The binder, an antibody Fv, covered a surface of the bacterial nucleoid-associated protein IVW54_07035 made up of strands, a glycine-rich loop and the neighbouring helices. Every structure and every effect on binding reported here came from computation, and none was measured in an experiment.

Target sequence, possibly a single domain of the protein: MSDDLESGRPNFDIGSLLKQAQELQGKLKQMQEQAGDKVVESSSGGGMVRATVDGLMRVRKIEIDPALLAANDKAMLEDMVVAAINDGLRRAQEIVGSEINQINPFAMLKNPGE

Starting design: VH: QVQLVQSGAEVKKPGSSVKVSCKASGGTYKYEVFSWVRQAPGQGLEWMGSILAVINKGNYAQKFQGRVTITADESTSTAYMELSSLRSEDTAVYYCAREEESYLDHWGQGTLVTVSS VL: DIQMTQSPSSVSASVGDRVTITCRASQGNSYRLNWYQQKPGKAPKLLIYAASSLQSGVPSRFSGSGSGTDFTLTISSLQPEDFATYYCQQAGIYMTFGQGTKVEIK

Predicted structure:
């Protein structure tokens, strides 16, 4: 009698785990695609350089005011482009980090006994 | 320690101009950006414009385009804001501020400009 | 132009209360959101930059959150020195401030 209860477990757990993994993978793919749709604009030099960065950490666009080009200072231009991009990357990371924190799996790491 | 010290209060008649100065001292920053923000009595904060001091080039709020001139003297770390054709509604405290990555982390003490007929 | 609307316009609260101030942008955004504190007769002081980053020297009871068009400043346990007016500010090509939220003693 008791053997039937324990031995009656089918490979249902393996199939269920695989389906759950596929569903999680699908949700993560959807979130990654949605992250690419999140766009931030950053700037440096009082708006003289502007960068557009997405949630996949890609630089989409750089805009440079003609007055900065006319100043004919390559080092200044390079420094300001770097500053605008790094600011954009930091903002994009903050947006993606906020959305990832809404996914329950990482919250579960604190629930098990140690 | 960055400090921004502004010129003193002014009383002006309608139709005249005012020029407020803002001298930065303390910390060193290669590409200083100064912003000007005003606050009418009992009102909120209103951005007027910003300037990149090293090239003396700025952006202005549309409302002030044509009336405001913002300039900078990099050698003295001083910014200037001149507002022309003054009206009574230009009565306000005028603040300068230093911009760090699109936020205003250091502010001057403010300059009261009173426009009275 | 992007308009910033703060809510509420004023809050009457007691020391120790949790205070929440919201800021809504008129358009979806690709700009930074900052929070400032201003006491009577004083210049504004930066509290929060980039929506959630705490400025150096600002007490940890201040926090910022939000994205898109909706942002929140929270004071977890109001202190006597926190009675002031608070402004949100967006910083894109142009800068726009909210109209302010006054936090007063109840």
């Amino acid at each position: 009698m008791s053997d039937d209860l324990e031995s009656g477990r089918p490979n249902f757990d393996i199939g269920s785990l695989l389906k759950q993994a596929q569903e999680l993978q699908g949700k993560l793919k959807q979130m990654q695609e949605q992250a690419g749709d999140k766009v931030v604009e950053s700037s440096s030099g009082g708006g003289m350089v502007r960068a557009t960065v997405d949630g996949l950490m890609r630089v989409r666009k750089i805009e440079i005011d003609p007055a900065l080009l006319a100043a004919n200072d390559k080092a200044m231009l390079e420094d300001m482009v770097v500053a605008a991009i790094n600011d954009g990357l930091r903002r994009a990371q903050e947006i993606v980090g906020s959305e990832i924190n809404q996914i329950n799996p990482f919250a579960m790491l604190k629930n098990p006994g140690e | 320690q960055v400090q921004l010290v502004q010129s003193g209060a002014e009383v002006k008649k309608p139709g005249s101009s005012v020029k407020v100065s803002c001298k930065a001292s303390g910390g060193t920053y290669k590409y200083e950006v100064f912003s000007w923000v005003r606050q009418a009595p009992g009102q909120g904060l209103e951005w007027m414009g910003s300037i990149l001091a090293v090239i003396n080039k700025g952006n202005y709020a549309q409302k002030f385009q044509g009336r405001v001139t913002i300039t900078a003297d990099e050698s003295t770390s001083t910014a200037y804001m001149e507002l022309s054709s003054l009206r009574s509604e230009d009565t306000a405290v005028y603040y300068c501020a230093r911009e760090e990555e699109s936020y205003l982390d250091h502010w001057g003490q403010g300059t009261l400009v009173t426009v009275s007929s | 132009d992007i308009q910033m609307t703060q809510s509420p316009s004023s809050v009457s609260a007691s020391v120790g209360d949790r205070v929440t101030i919201t800021c809504r942008a008129s358009q979806g955004n690709s700009y930074r959101l900052n929070w400032y504190q201003q006491k009577p007769g004083k210049a504004p002081k930066l509290l929060i930059y980039a929506a959630s980053s705490l400025q150096s020297g600002v007490p940890s009871r201040f926090s910022g959150s939000g994205s898109g068009t909706d942002f929140t400043l929270t004071i977890s346990s109001l202190q006597p020195e926190d009675f002031a007016t608070y402004y949100c500010q967006q910083a894109g090509i142009y800068m726009t401030f909210g109209q302010g939220t006054k936090v007063e003693i109840k």

Numbering runs sequentially along each chain, without an antibody numbering scheme. Binder residues are labelled heavy or light, and all others belong to the target.

In the starting model, heavy CDR-H1 and CDR-H2 lay over the target's G45–G46 loop and a hydrophobic patch of M48, L68, M76 and M80. CDR-H3 and the light chain faced a more polar region, comprising strand residues E41, S43 and R50 and the charged helix face of D87, R90, R91 and E94.

## Variant 1: light G92N and I93V

The predicted affinity class for light G92N with I93V was improved. In CDR-L3, light G92 had made no stable contact, whereas the asparagine hydrogen-bonded to target E41 and S43. The smaller valine at light 93 kept the isoleucine's contact with R50 and also rested against G47.

Nearby, light R32 gave up its contacts with E41, S42 and S43 and came close to the like-charged R90, while heavy I55 gained contact with M48. An amide, able both to donate and to accept hydrogen bonds, plausibly suited this polar strand, although the two mutations were not separated. Both were carried forward as the running best.

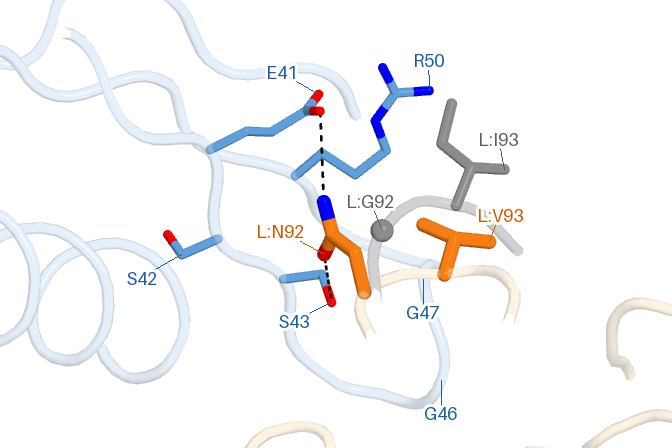
Light G92N and I93V near target E41, S43, G47 and R50, with old side chains in gray, new ones in orange and target residues in blue. Here and below, any dashes link polar atoms that lie close in one sampled model; the text follows the consensus of the predictions, so the two can differ.

## Variant 2: heavy E99R and light R32K

With heavy E99R and light R32K, the model suggested that the binder might well bind much less avidly. In the running best, heavy E99 only grazed target G46, and light R32 formed a salt bridge with D87 while sitting near R90. The variant could not be placed reliably on the target, so there were no new contacts to explain the loss. The charge reversal in CDR-H3 was the more drastic change, but either mutation could have contributed. Neither was kept.

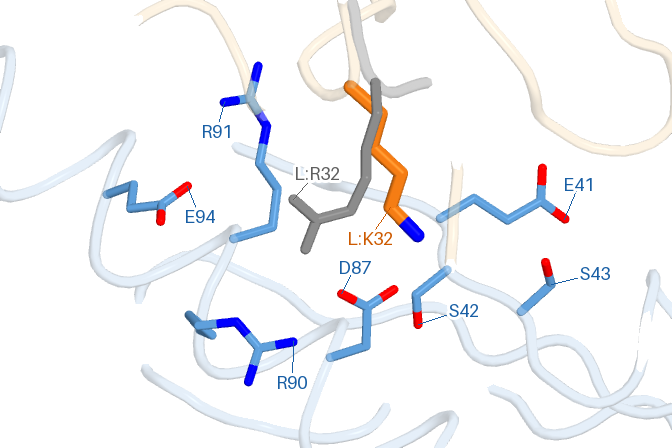
Light R32K, with the variant laid onto the earlier design's pose, near target S43, D87, R90 and R91.

## Variant 3: heavy V33T and light R32E

Carrying heavy V33T and light R32E, the binder was predicted to be impaired relative to the running best. Heavy V33 had sat against target G45 and G46, which the more polar threonine only brushed. At light 32, glutamate replaced the salt bridge to D87 with a like-charge approach to the same residue. This suggested that charge reversal was a poor answer to a helix bearing acidic and basic groups side by side, though the looser loop contact may also have mattered. The pair was dropped.

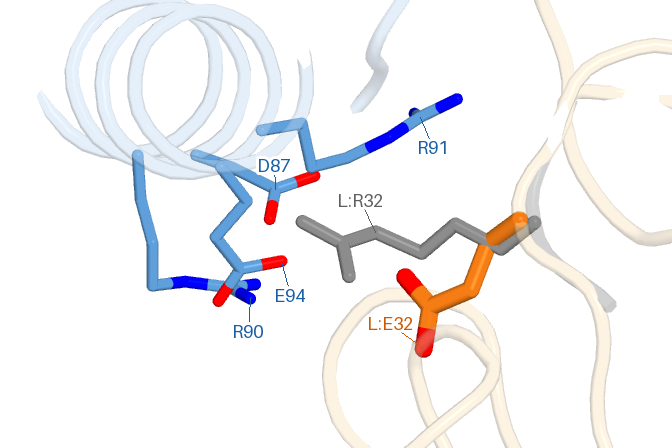
Light R32E beside target D87, R90, R91 and E94.

## Variant 4: heavy S102H and light R32Y

Introducing heavy S102H and light R32Y gave tighter predicted binding. Heavy S102 had hardly reached target S43. The histidine lay against that residue and hydrogen-bonded both to its backbone and to D87, linking strand and helix. Light Y32 gave up the arginine's salt bridge with D87, but rested against R90, where the arginine had brought a like charge.

Elsewhere, heavy K57 gained a salt bridge with D65, heavy N59 a hydrogen bond to R50, and light A91 a backbone hydrogen bond to R91. Heavy E101 lost both its salt bridge with R90 and its unfavourable proximity to D87. Neutral rings seemed to suit this mixed-charge surface, and the pair became the running best.

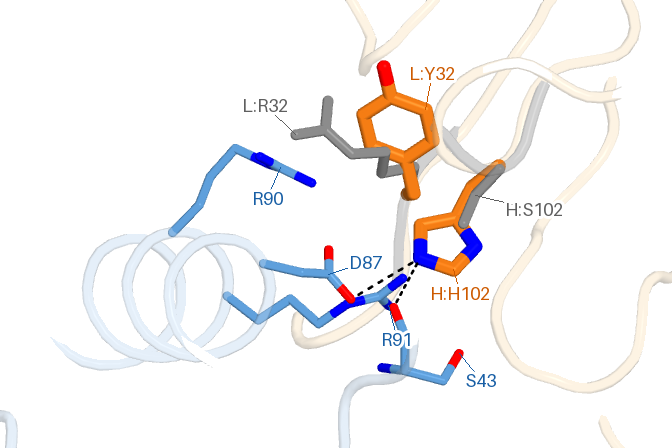
Light R32Y and heavy S102H, with the old binder laid onto the new pose, near target S43, D87, R90 and R91.

## Variant 5: heavy K57A and light Y32W

Heavy K57A with light Y32W was computed to be beneficial for binding relative to the running best. The tryptophan extended the tyrosine's contact with target R90 to R91 and added a hydrogen bond to D87. An indole offers a broad face to arginine side chains and an NH to a carboxylate, which probably fitted this helix well. Light N29 also gained a backbone hydrogen bond to R91.

Heavy A57 retained contact with M48 but lost the lysine's contact with A67 and its salt bridge with D65. That bridge was evidently dispensable in this combination, though the alanine may have been merely tolerated. Both mutations entered the running best.

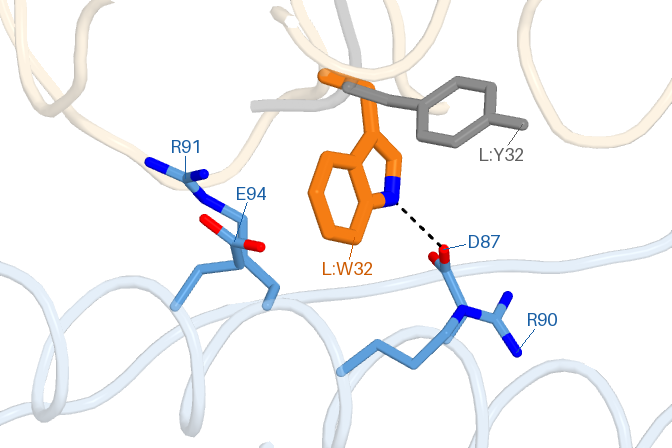
Light Y32W against target D87, R90, R91 and E94.

## Variant 6: heavy G58R and light V93Y

When heavy G58R and light V93Y were introduced, predicted binding was greatly weakened. The tyrosine made more contacts than the valine, lying against target E41, S43 and R50 and hydrogen-bonding to E41 and S43, but it lost G47. Heavy G58 had lightly touched G46 and M48, and the arginine only skimmed M48.

CDR-H2 also loosened: heavy V54 left M76, heavy I55 left M48, and heavy N59 lost its hydrogen bond to the G46 backbone. Added bulk beside the glycine-rich loop may have disturbed the fit by more than the new bonds could repay. The variant was discarded.

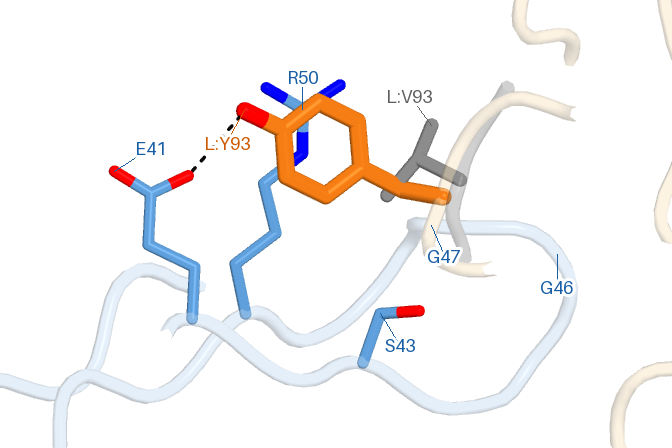
Light V93Y among target E41, S43, G47 and R50.

## Variant 7: light W32R and N92G

The predicted affinity class for light W32R with N92G, which restored two starting residues, was compromised. The arginine formed salt bridges with target D87 and E94 and still touched R91, but placed its positive charge near both R90 and R91. The glycine lost the asparagine's hydrogen bonds to S43 and the E41 backbone. The salt bridges apparently did not make up for the repulsion and lost bonds together, and the running best stood.

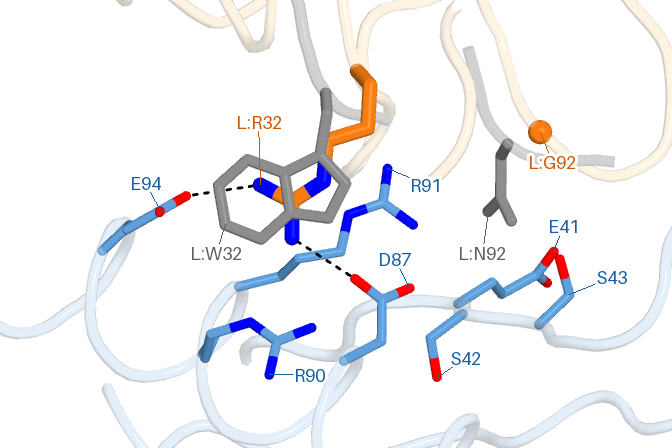
Light W32R and N92G near target E41, S43, D87, R90, R91 and E94.

## Variant 8: heavy H102Q and light W32K

With heavy H102Q and light W32K, the binder was expected to bind less avidly. The glutamine hydrogen-bonded to the backbone and side chain of target S43 but lacked the histidine's link to D87. The lysine formed a salt bridge with D87, at the cost of the tryptophan's contacts with R90 and R91.

Heavy E101 again approached the like-charged D87, heavy V54 lost M76, and heavy N59 lost R50. Flexible polar side chains seemed unable to replace the two rings, and neither was retained.

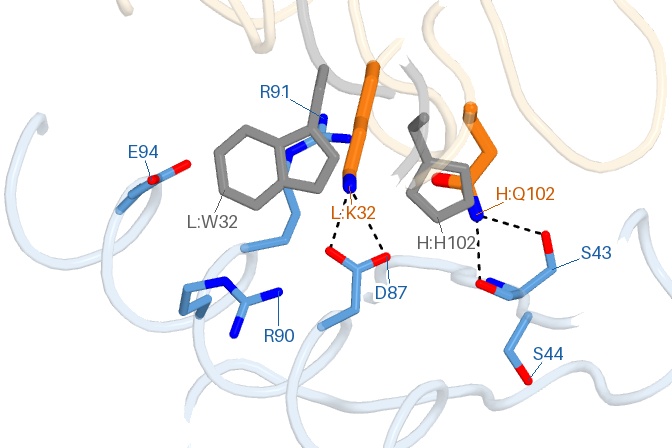
Heavy H102Q and light W32K near target S43, D87, R90 and R91.

## Variant 9: heavy V54M and H102Y

Carrying heavy V54M and H102Y, the binder was predicted to be severely impaired. The methionine touched target M76, as the valine had. The tyrosine preserved the histidine's contacts with S43 but lost the hydrogen bond to D87. Hydrogen bonds also disappeared between heavy N59 and R50, light N29 and R91, and light N92 and S43.

Losses spread across both chains suggested that one or both larger side chains had shifted the binder. A ring at heavy 102 was apparently no guarantee of a fit. The running best was unchanged.

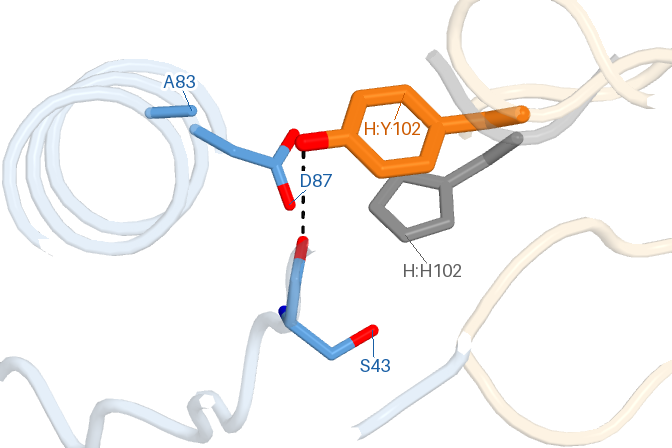
Heavy H102Y near target S43, A83 and D87.

## Variant 10: heavy Y31N and light Y31E

Introducing heavy Y31N and light Y31E gave looser predicted binding. Heavy Y31 had lain across target M76, D79 and M80, with a hydrogen bond to D79. The shorter asparagine kept both methionines but lost D79 entirely. Light E31 lost the backbone hydrogen bond to R91 and sat against E94, bringing two negative charges together. Either change could account for the decline, and both were left behind.

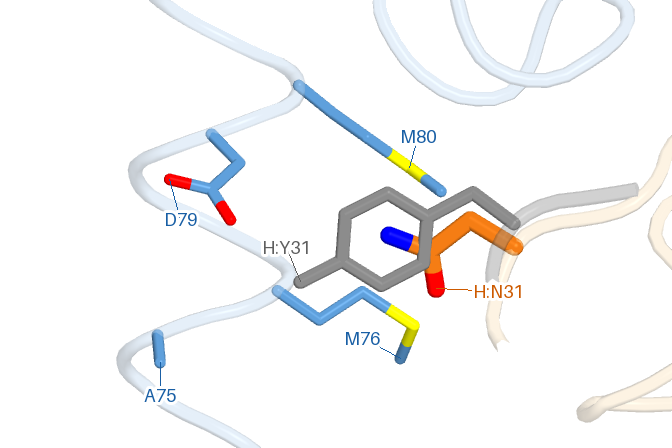
Heavy Y31N beside target M76, D79 and M80.

## Variant 11: light W32Q and V93L

Light W32Q with V93L was computed to be detrimental relative to the running best. The glutamine made only glancing contact with target R90 and R91 and lost the hydrogen bond to D87, suggesting that neutrality at light 32 was insufficient without an aromatic face. The leucine contacted G47 and R50 as the valine had, yet heavy N59 lost its hydrogen bonds to both the G46 backbone and R50, perhaps through crowding. The pair was set aside.

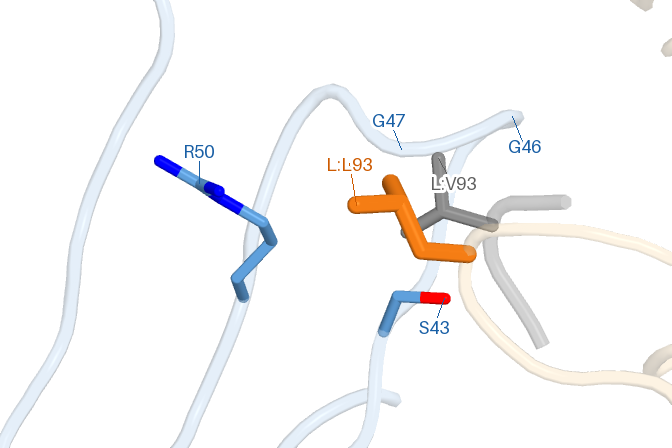
Light V93L near target S43, G46, G47 and R50.

## Variant 12: light Y31F and N92T

When light Y31F and N92T were introduced, predicted binding was weakened. The phenylalanine rested against target R91, but the backbone hydrogen bond to that residue was gone. The threonine scarcely reached S43 and made neither of the asparagine's hydrogen bonds. New contacts of heavy I55 with A71 and heavy H102 with D87 did not compensate. As in variant 7, a shorter residue at light 92 appeared unable to engage the strand. Neither mutation was adopted.

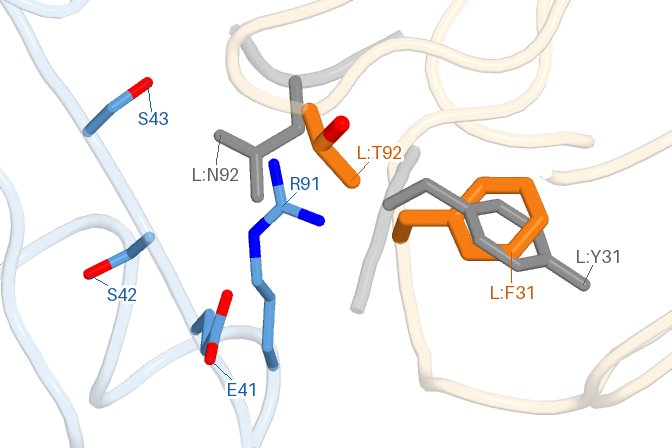
Light N92T and Y31F near target E41, S42, S43 and R91.

## Variant 13: light N29L and V93I

The predicted affinity class for light N29L with V93I was compromised. Light N29 had contacted target I95 and made a backbone hydrogen bond to R91, whereas the leucine held no lasting contact, despite being more hydrophobic. The isoleucine matched the valine's contacts with G47 and R50, but heavy N59 lost its hydrogen bond to R50, as it had with leucine at light 93. The running best remained in place.

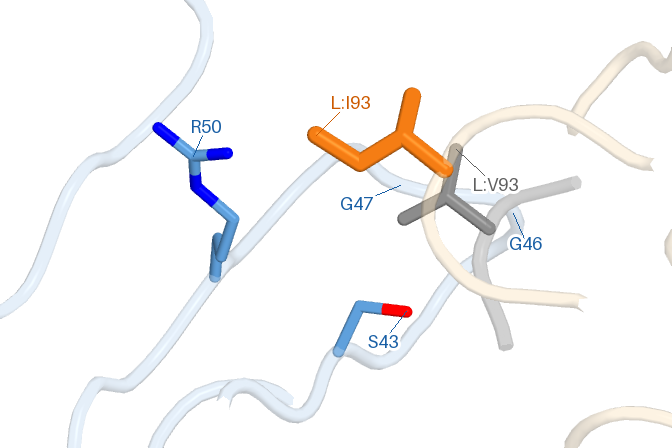
Light V93I near target S43, G46, G47 and R50.

## Variant 14: heavy A57D and light V93M

With heavy A57D and light V93M, the binder was expected to bind less avidly. The aspartate kept target M48 and reached A67, but brought a negative charge close to D65. The methionine retained R50 and traded G47 for contact and a backbone hydrogen bond with S43, while heavy N59 lost its bond to the G46 backbone.

Every enlargement of light V93 had thus coincided with the loss of a heavy N59 hydrogen bond. This hinted at limited room, although each had come with a second mutation. This pair was also rejected.

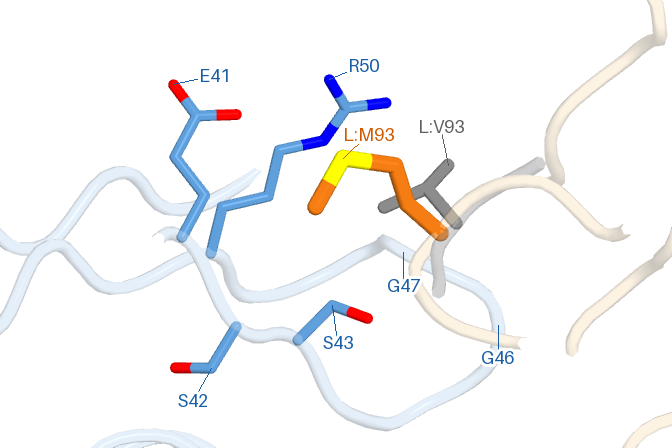
Light V93M among target E41, S43, G47 and R50.

## Variant 15: heavy Y31W and G58V

Carrying heavy Y31W and G58V, the binder was predicted to be impaired. The tryptophan kept target D79 and M80 and reached G45 and A83, but lost M76 and the tyrosine's hydrogen bond to D79. The valine, like the arginine tried at heavy 58, only brushed M48. Heavy I55 lost M48 and heavy N59 lost R50, while light Y31 gained contact with E94. The missing hydroxyl and a disturbed CDR-H2 were both plausible causes, and neither mutation was carried forward.

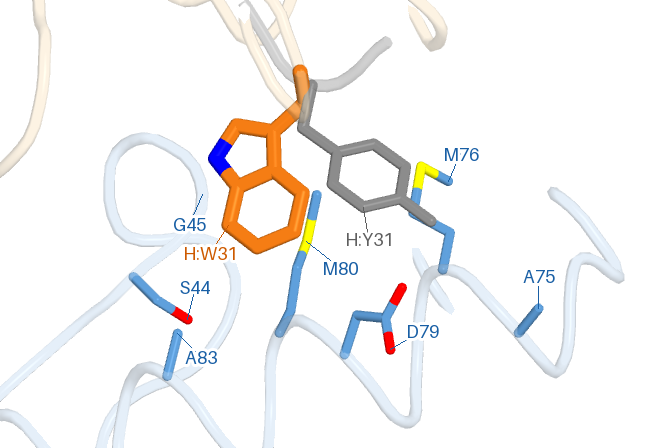
Heavy Y31W near target G45, M76, D79, M80 and A83.

## The resulting design

The best design overall was variant 5, which differed from the start by heavy K57A and S102H and light R32W, G92N and I93V. Its predicted binding was far better than that of the starting design, and its interface was modelled with confidence.

Final design: VH: QVQLVQSGAEVKKPGSSVKVSCKASGGTYKYEVFSWVRQAPGQGLEWMGSILAVINAGNYAQKFQGRVTITADESTSTAYMELSSLRSEDTAVYYCAREEEHYLDHWGQGTLVTVSS VL: DIQMTQSPSSVSASVGDRVTITCRASQGNSYWLNWYQQKPGKAPKLLIYAASSLQSGVPSRFSGSGSGTDFTLTISSLQPEDFATYYCQQANVYMTFGQGTKVEIK

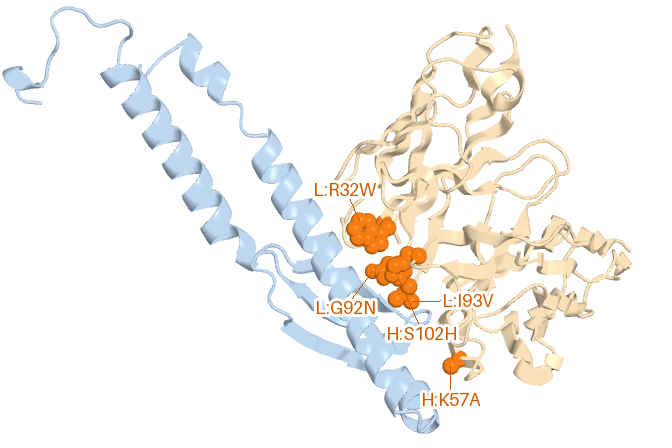
The whole final complex, with the target in pale blue, the binder in pale orange and side chains that differ from the start as orange spheres.

## What the predictions favored for this target

Because mutations came in pairs, the preferences at single positions were inferences. On the charged helix, the predictions favored tryptophan at light 32, lying against target R90 and R91 and hydrogen-bonding to D87. They also favored histidine at heavy 102, bridging D87 and S43, and asparagine at light 92, bonding to E41 and S43. Light N29 and Y31 supported this region through backbone hydrogen bonds to R91.

Around the glycine-rich loop, the predictions favored compact residues: valine at light 93 and heavy 33, and glycine at heavy 58, with heavy N59 bonded to target G46 and R50. The hydrophobic patch was covered by heavy L52, V54, I55 and A57, along with heavy Y31, which combined contact with M76 and M80 with a hydrogen bond to D79.

The predictions disfavored either charge at light 32, acidic residues facing target D65 or E94, and extra bulk beside the loop. New salt bridges or hydrogen bonds were no assurance of better predicted binding when they came at the expense of the existing fit.